A surface that mixes charged side chains, hydrophobic patches and exposed backbone asks a binder to cover the greasy parts without stranding the polar groups beside them. That was the problem posed to a nanobody by a DUF6950 domain-containing protein from an unclassified Caudoviricetes virus. All structures and outcomes here were computed, and none was measured in an assay.

Target sequence: MNYINILEKYNFQELEYGKNDCNIQFLECFEPNIYKEILGRYKTELGGARKAKQLCGYMSIKELVLDNPNIYKPIDVNFVRYGDFFVNNHHIAICLGDKTFAYVDGHFRVVDTKIFTDDVKFKPYRKDI

Starting nanobody: QVQLVESGGGSVQAGGSLRLSCAASGYTDSINYMGWFRQAPGKEREGVAALNTRDGSTYYADSVKGRFTVSLDNAKNTVYLQMNSLKPEDTALYYCAATPLLTRAPLSRVLYYYWGQGTQVTVSA

Predicted starting complex, target first:
Amino acid sequence: MNYINILEKYNFQELEYGKNDCNIQFLECFEPNIYKEILGRYKTELGGARKAKQLCGYMSIKELVLDNPNIYKPIDVNFVRYGDFFVNNHHIAICLGDKTFAYVDGHFRVVDTKIFTDDVKFKPYRKDI
Amino acid sequence: QVQLVESGGGSVQAGGSLRLSCAASGYTDSINYMGWFRQAPGKEREGVAALNTRDGSTYYADSVKGRFTVSLDNAKNTVYLQMNSLKPEDTALYYCAATPLLTRAPLSRVLYYYWGQGTQVTVSA
């Protein structure tokens, strides 16, 4: 899977709920069927949660991930790799190796992965079917 | 990878019956839900019936409750849709689908990862 190619269009872009937010980025990378149906269908954070619940029964990516540990497996921070992702209560960041794609200072861009592996509030996961 | 092959479609008069089959192959042990969806011309694909492969729970669209029955033969990795009291409104291309997701919405098409090519059901007045 080439997540860098998918995420390139979001690079240095500002937050726009329903078109360019961390949920849309995650869905394009990991749940493309949900992505196709939800893209452009909300303009606020609350609107996104409502639309997601209508479409798939989950209000958040975190709910989907936690309900599906057979697919989205927790990872030890020392073994995080390209294609893993970090989740806290509000945000998702996608690991690209030494760099991680995240929302920083008003824009989506790459930052040092160590920022996320050092932050105990971010939990790392791997999609493994 | 999971592959799904539907069979059993055809033409029938209103009030008649058909039985659809869907043979699954590949990494089927990872599948938690299997279901049937249908799409009539000019309409969105809609969930018809689904089955939890672990506990056998079944789920039906309101429009088919009491007329359709979904079932699973674990030994053959085959899911069936028994369609009774068919109506012209049931005319559609019927798809088998499967997902490894543990889902809160078993009839939602967006949660299904694997799809068959479809089998046509035509119900004449």

Residues are numbered sequentially along each chain, not by an antibody scheme. The starting binder met the target mainly through its CDR3 loop.

In trial 1, the N32Y mutant looked like a predicted improvement on the start. In CDR1, Asn32 had only grazed target Asn70, whereas the longer tyrosine hydrogen-bonded to it. That probably outweighed the loss of binder Leu101's contact with target Ile71, and N32Y was carried forward as the running best.

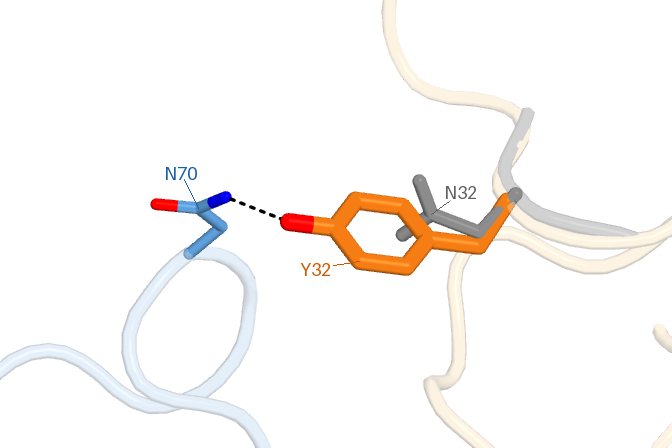
N32Y beside target Asn70, with the old side chain gray, the new one orange and target residues blue. In every panel, a dashed line is a polar contact in that particular model; the text follows the consensus of the predictions, so the two can differ.

The L102I/Y112K variant of trial 2 seemed, as modelled, to bind far less strongly than the running best. Both original CDR3 residues made backbone hydrogen bonds, Leu102 to target Tyr58 and Asn68, and Tyr112 to target Asn33. The variant could not be placed reliably, so contacts offered no explanation.

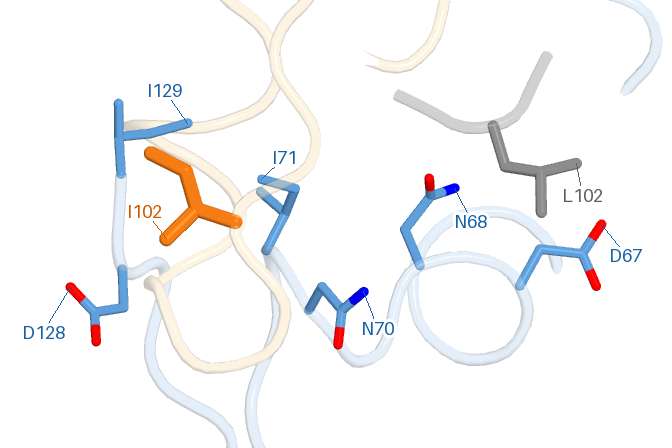
L102I laid onto the earlier pose, near target Asp67, Asn68, Asn70 and Ile71.

With L111I and Y113F included, the binder of trial 3 was expected to fall far short of the running best. Leu111 had rested on target Cys56, while Tyr113 hydrogen-bonded to target Glu31 and Lys127. Removing the tyrosine hydroxyl may have mattered, but the changes came together and their pose was uncertain.

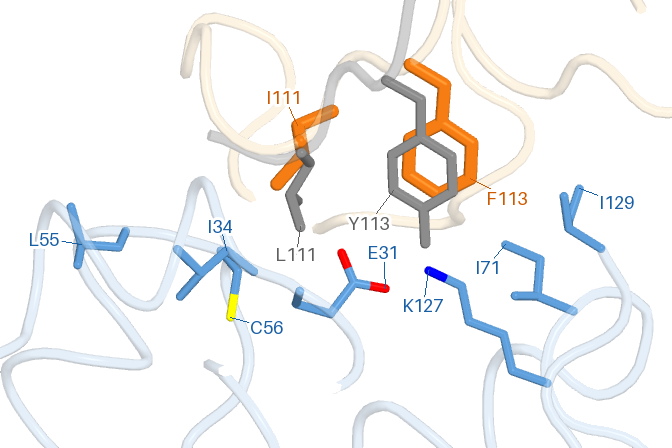
L111I and Y113F with target Glu31, Cys56, Lys127 and Ile129.

Judged against the running best, L111F and Y113K in trial 4 conferred greatly diminished predicted binding. No dependable pose emerged. Phenylalanine might have crowded target Cys56, or lysine might have been repelled by target Lys127, where the tyrosine had lain.

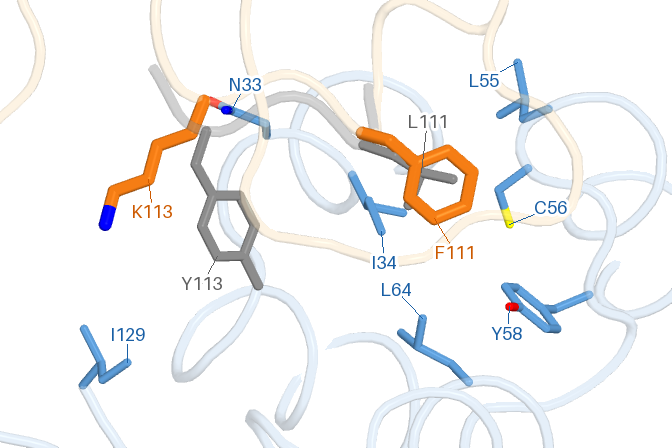
L111F and Y113K with target Ile34, Cys56, Tyr58 and Ile129.

Engineered into the running best in trial 5, L101Y and L111G sharply loosened computed binding. Tyrosine enlarged the CDR3 side chain that had touched target Asn68, and glycine removed the one on target Cys56. Without a trustworthy placement, the cause stayed unresolved.

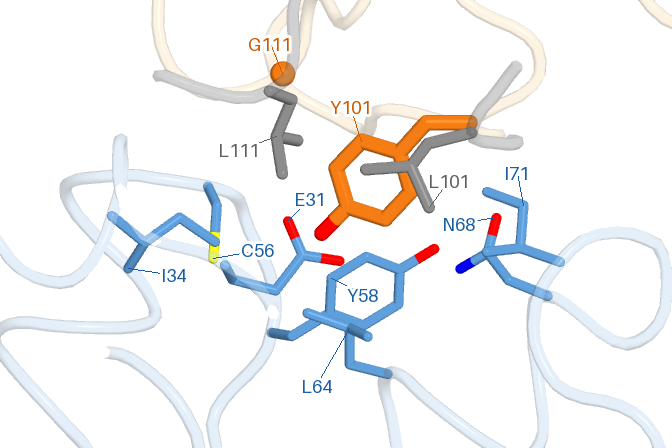
L101Y and L111G with target Cys56, Leu64, Asn68 and Ile71.

Trial 6 evaluated L102P, and the result was a far looser predicted binder than the running best. Proline lacks an amide hydrogen and restricts the main chain, so it plausibly disrupted the backbone bonds to target Tyr58 and Asn68, although the model was too uncertain to show this.

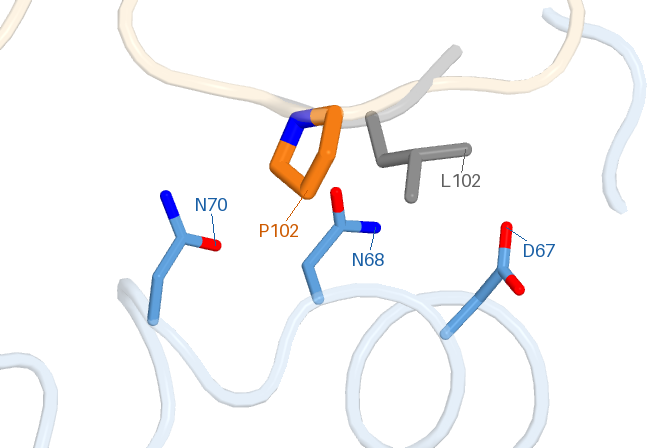
L102P near target Asp67, Asn68 and Asn70.

In trial 7, the K104 and R112 side chains introduced by R104K and Y112R looked like a step backward in the prediction. CDR3's Arg104 had formed salt bridges with target Glu63 and Asp67. Lysine kept only the first, while adding a backbone bond to target Cys56. Arg112 traded the backbone bond to target Asn33 for a salt bridge with Glu37. The pose also shifted, obscuring each change's share.

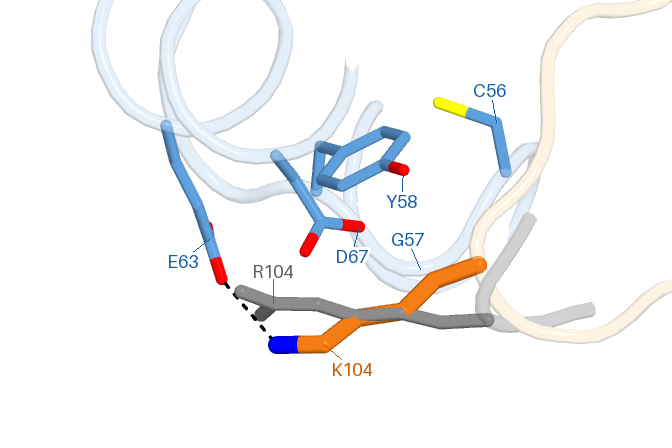
R104K with target Cys56, Tyr58, Glu63 and Asp67.

The S108M variant of trial 8 seemed, by computation, to bind less strongly than the running best. Ser108 in CDR3 had hydrogen-bonded to the backbone of target Leu55, whereas methionine could only lean against that residue. Binder Arg104 also left target Tyr58 and neared the like-charged Lys53. The small hydroxyl apparently suited this spot better than hydrophobic bulk.

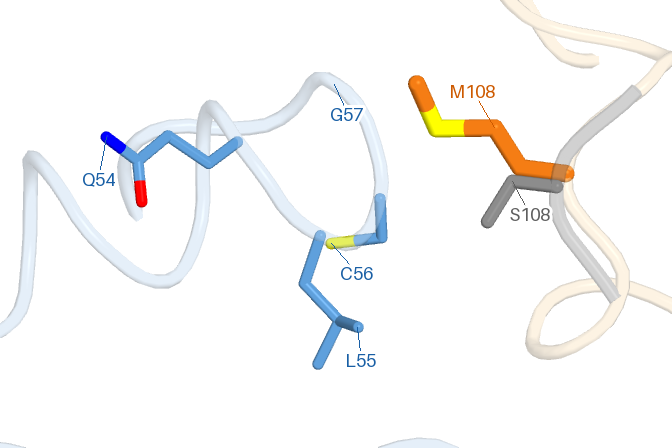
S108M with target Gln54, Leu55, Cys56 and Gly57.

As long as V110S was included, the binder of trial 9 was predicted to underperform the running best. Val110 in CDR3 had nestled among target Asn33, Ile34, Glu37 and Leu55. The smaller, polar serine reached only Ile34 and Leu55, suggesting an underfilled space.

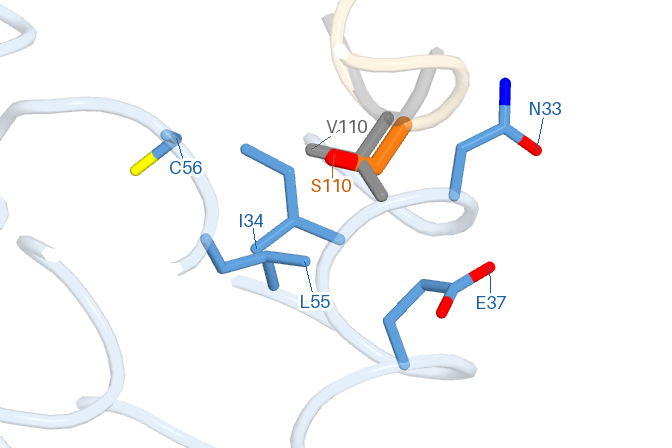
V110S among target Asn33, Ile34, Glu37 and Leu55.

Against the running best, L111A in trial 10 conferred much weaker modelled binding. Alanine lost leucine's contact with target Cys56 and merely brushed Leu55, and the binder adopted another pose. A methyl group was probably too small to seat the loop.

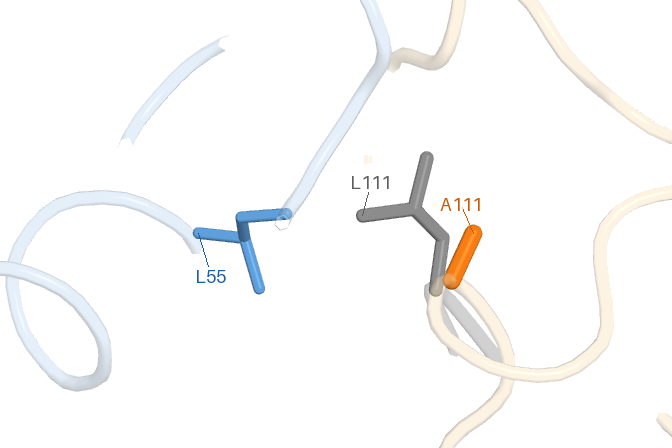
L111A near target Leu55, with the old binder laid onto the new pose.

Introduced together in trial 11, Y32V and R104L greatly loosened predicted binding. Neither new residue held a steady contact, so the hydrogen bond to target Asn70 and the salt bridges to Glu63 and Asp67 vanished. Hydrocarbon side chains can supply neither interaction, and either loss could have contributed.

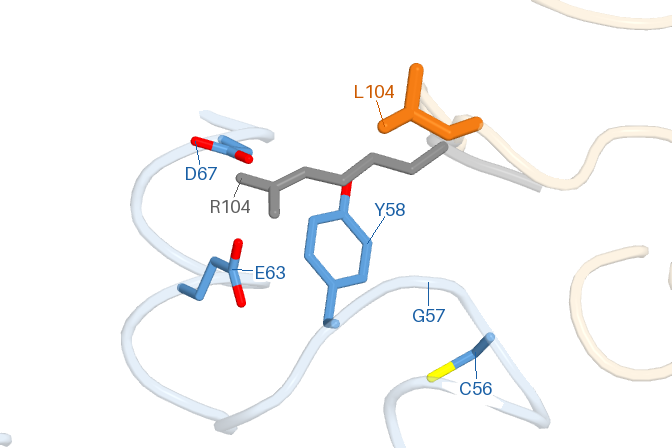
R104L with target Tyr58, Glu63 and Asp67.

It was L101F that trial 12 evaluated, and the binder was predicted to be about as tight as the running best. Leucine had touched target Asn68, and phenylalanine also reached Glu31, Leu64 and Ile71. The wider contact brought no clear benefit, and the change was not kept.

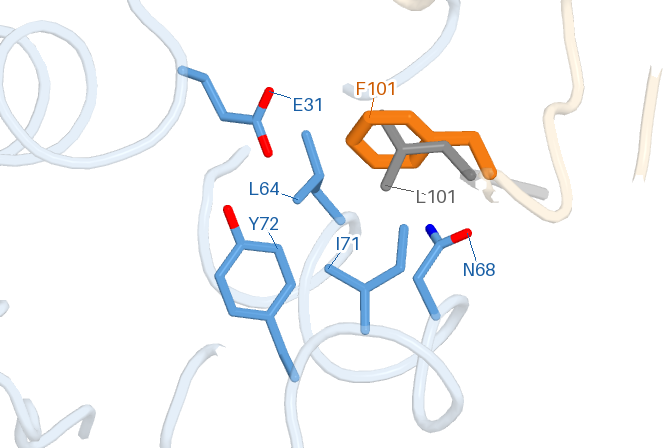
L101F among target Glu31, Leu64, Asn68 and Ile71.

In trial 13, the R104Y/Y112H mutant looked, frankly, like a large computed step backward. Tyr104 lay against target Gly57 and Tyr58 and hydrogen-bonded to Asp67 but, being neutral, made no salt bridges. His112 lost the backbone bond to target Asn33. The cost could not be divided between them.

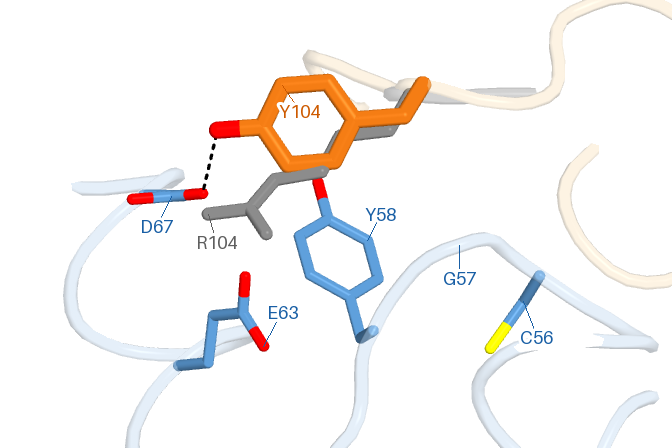
R104Y with target Gly57, Tyr58, Glu63 and Asp67.

The V110P variant of trial 14 seemed in the model to bind far less strongly than the running best. Proline touched the same target residues as valine, so those contacts did not explain the drop. Its ring may have strained the loop's backbone.

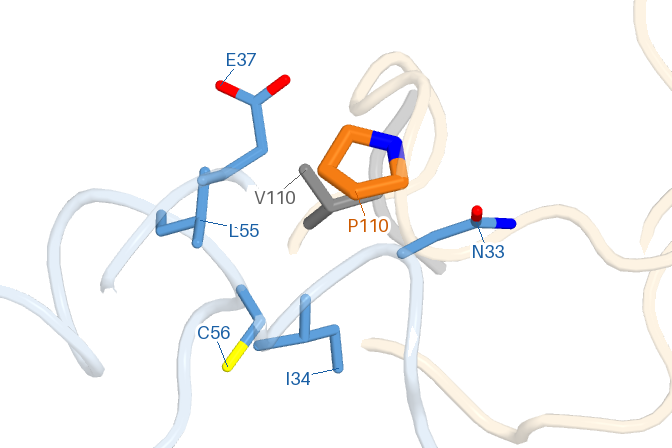
V110P among target Asn33, Ile34, Glu37 and Leu55.

With T103D and R109K in CDR3, the binder of trial 15 was expected to track the running best closely. Thr103 had scarcely met target Tyr58, and aspartate found no steady partner. Lys109 preserved the salt bridge to target Glu37, suggesting that either positive side chain could serve. Neither change was kept.

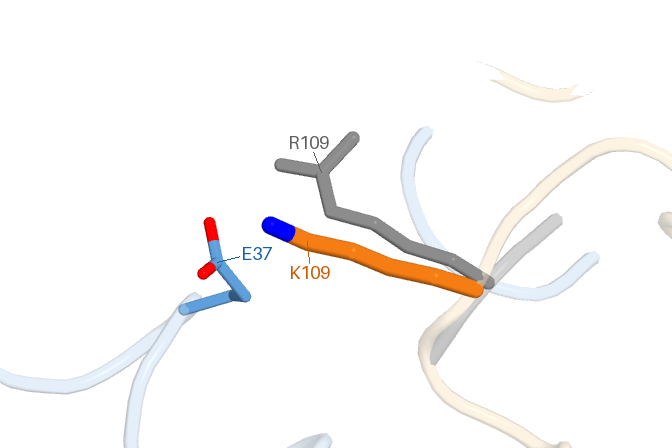
R109K beside target Glu37.

Judged against the running best, L101M and L102I in trial 16 conferred improved predicted binding. Flexible Met101 kept target Asn68 and added Leu64, Ile71 and Tyr72, while Ile102 retained the backbone bonds. Binder Leu111 gained target Tyr58 and Leu64, though binder Tyr112 lost its bond to target Asn33. Neither change could be credited alone, but L102I was evidently tolerable in this company, unlike in trial 2. Both joined N32Y in the running best.

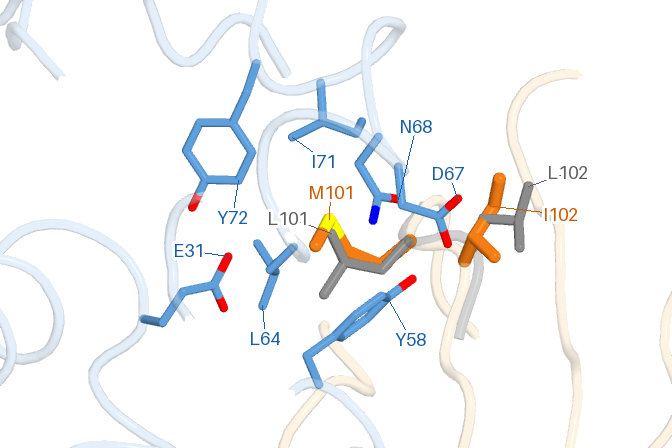
L101M and L102I with target Tyr58, Leu64, Asn68, Ile71 and Tyr72.

Engineered into that design in trial 17, S30K and L111V tightened predicted binding. In CDR1, the previously unengaged position 30 now held a positive charge near target Lys73, and Val111 kept target Cys56 but gave up Ile34, Tyr58 and Leu64. Neither shift explained a gain. The loop may instead have settled better: Thr103 hydrogen-bonded to the backbone of target Cys56, Tyr112 regained target Asn33 and Tyr113 reached target Ile71, although Met101 and Arg104 shed some contacts. Both changes were carried forward.

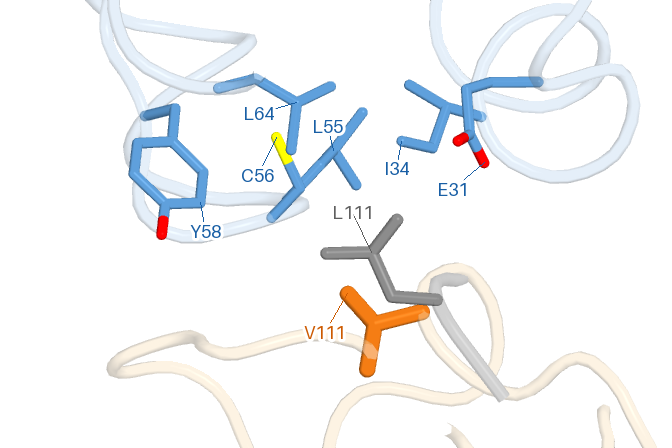
L111V with target Ile34, Cys56, Tyr58 and Leu64.

Trial 18 evaluated Y113R with Y114R, and the result was a far looser modelled binder than the running best. Arg113 formed a salt bridge with target Glu31, but lost the ring's packing against target Glu31, Lys127 and Ile129 and placed a positive charge beside that lysine. Tyr114 had only skimmed target Ile129, and Arg114 held no contact. This pointed to position 113 without isolating it.

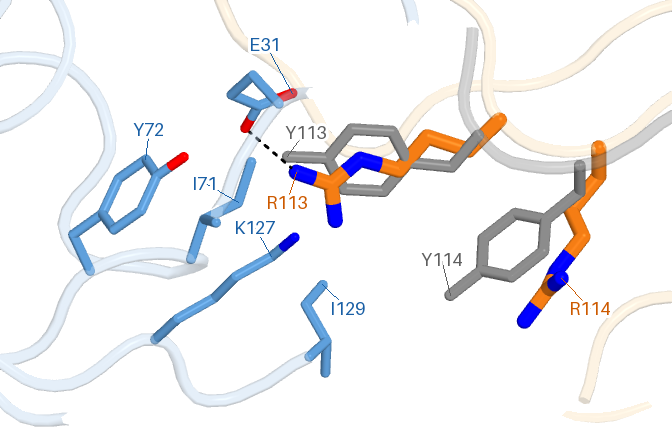
Y113R and Y114R with target Glu31, Ile71, Lys127 and Ile129.

The overall best was the design from trial 17, carrying S30K, N32Y, L101M, L102I and L111V. It was predicted to bind far better than the start, with a confidently modelled interface.

Final sequence: QVQLVESGGGSVQAGGSLRLSCAASGYTDKIYYMGWFRQAPGKEREGVAALNTRDGSTYYADSVKGRFTVSLDNAKNTVYLQMNSLKPEDTALYYCAATPMITRAPLSRVVYYYWGQGTQVTVSA

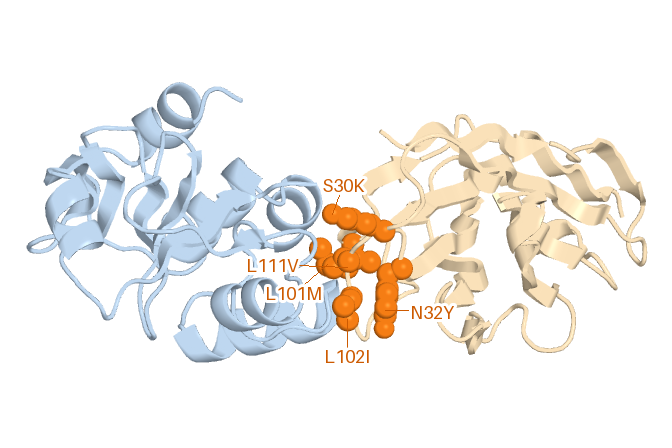
The final complex, with the target pale blue, the binder pale orange and side chains that differ from the start as orange spheres.

For this target, the predictions favored an interface carried by the binder's CDR3. Its hydrophobic side was best served by Val110 against target Ile34 and Leu55, valine or leucine at 111 on target Cys56, and Met101, paired with Ile102, near target Leu64. Its polar side drew on backbone bonds at 102 and 112, a small hydroxyl at 108, a positive charge at 109 facing target Glu37, and a tyrosine at 113 that both packed and hydrogen-bonded to target Glu31. Binder Tyr32 and Arg104 also appeared worth keeping, although neither figured among the final model's firm contacts. The predictions disfavored proline at 102 or 110, very small side chains at 110 or 111, and methionine at 108. Every replacement at 104, 112 or 113 also fared poorly, though always alongside another change.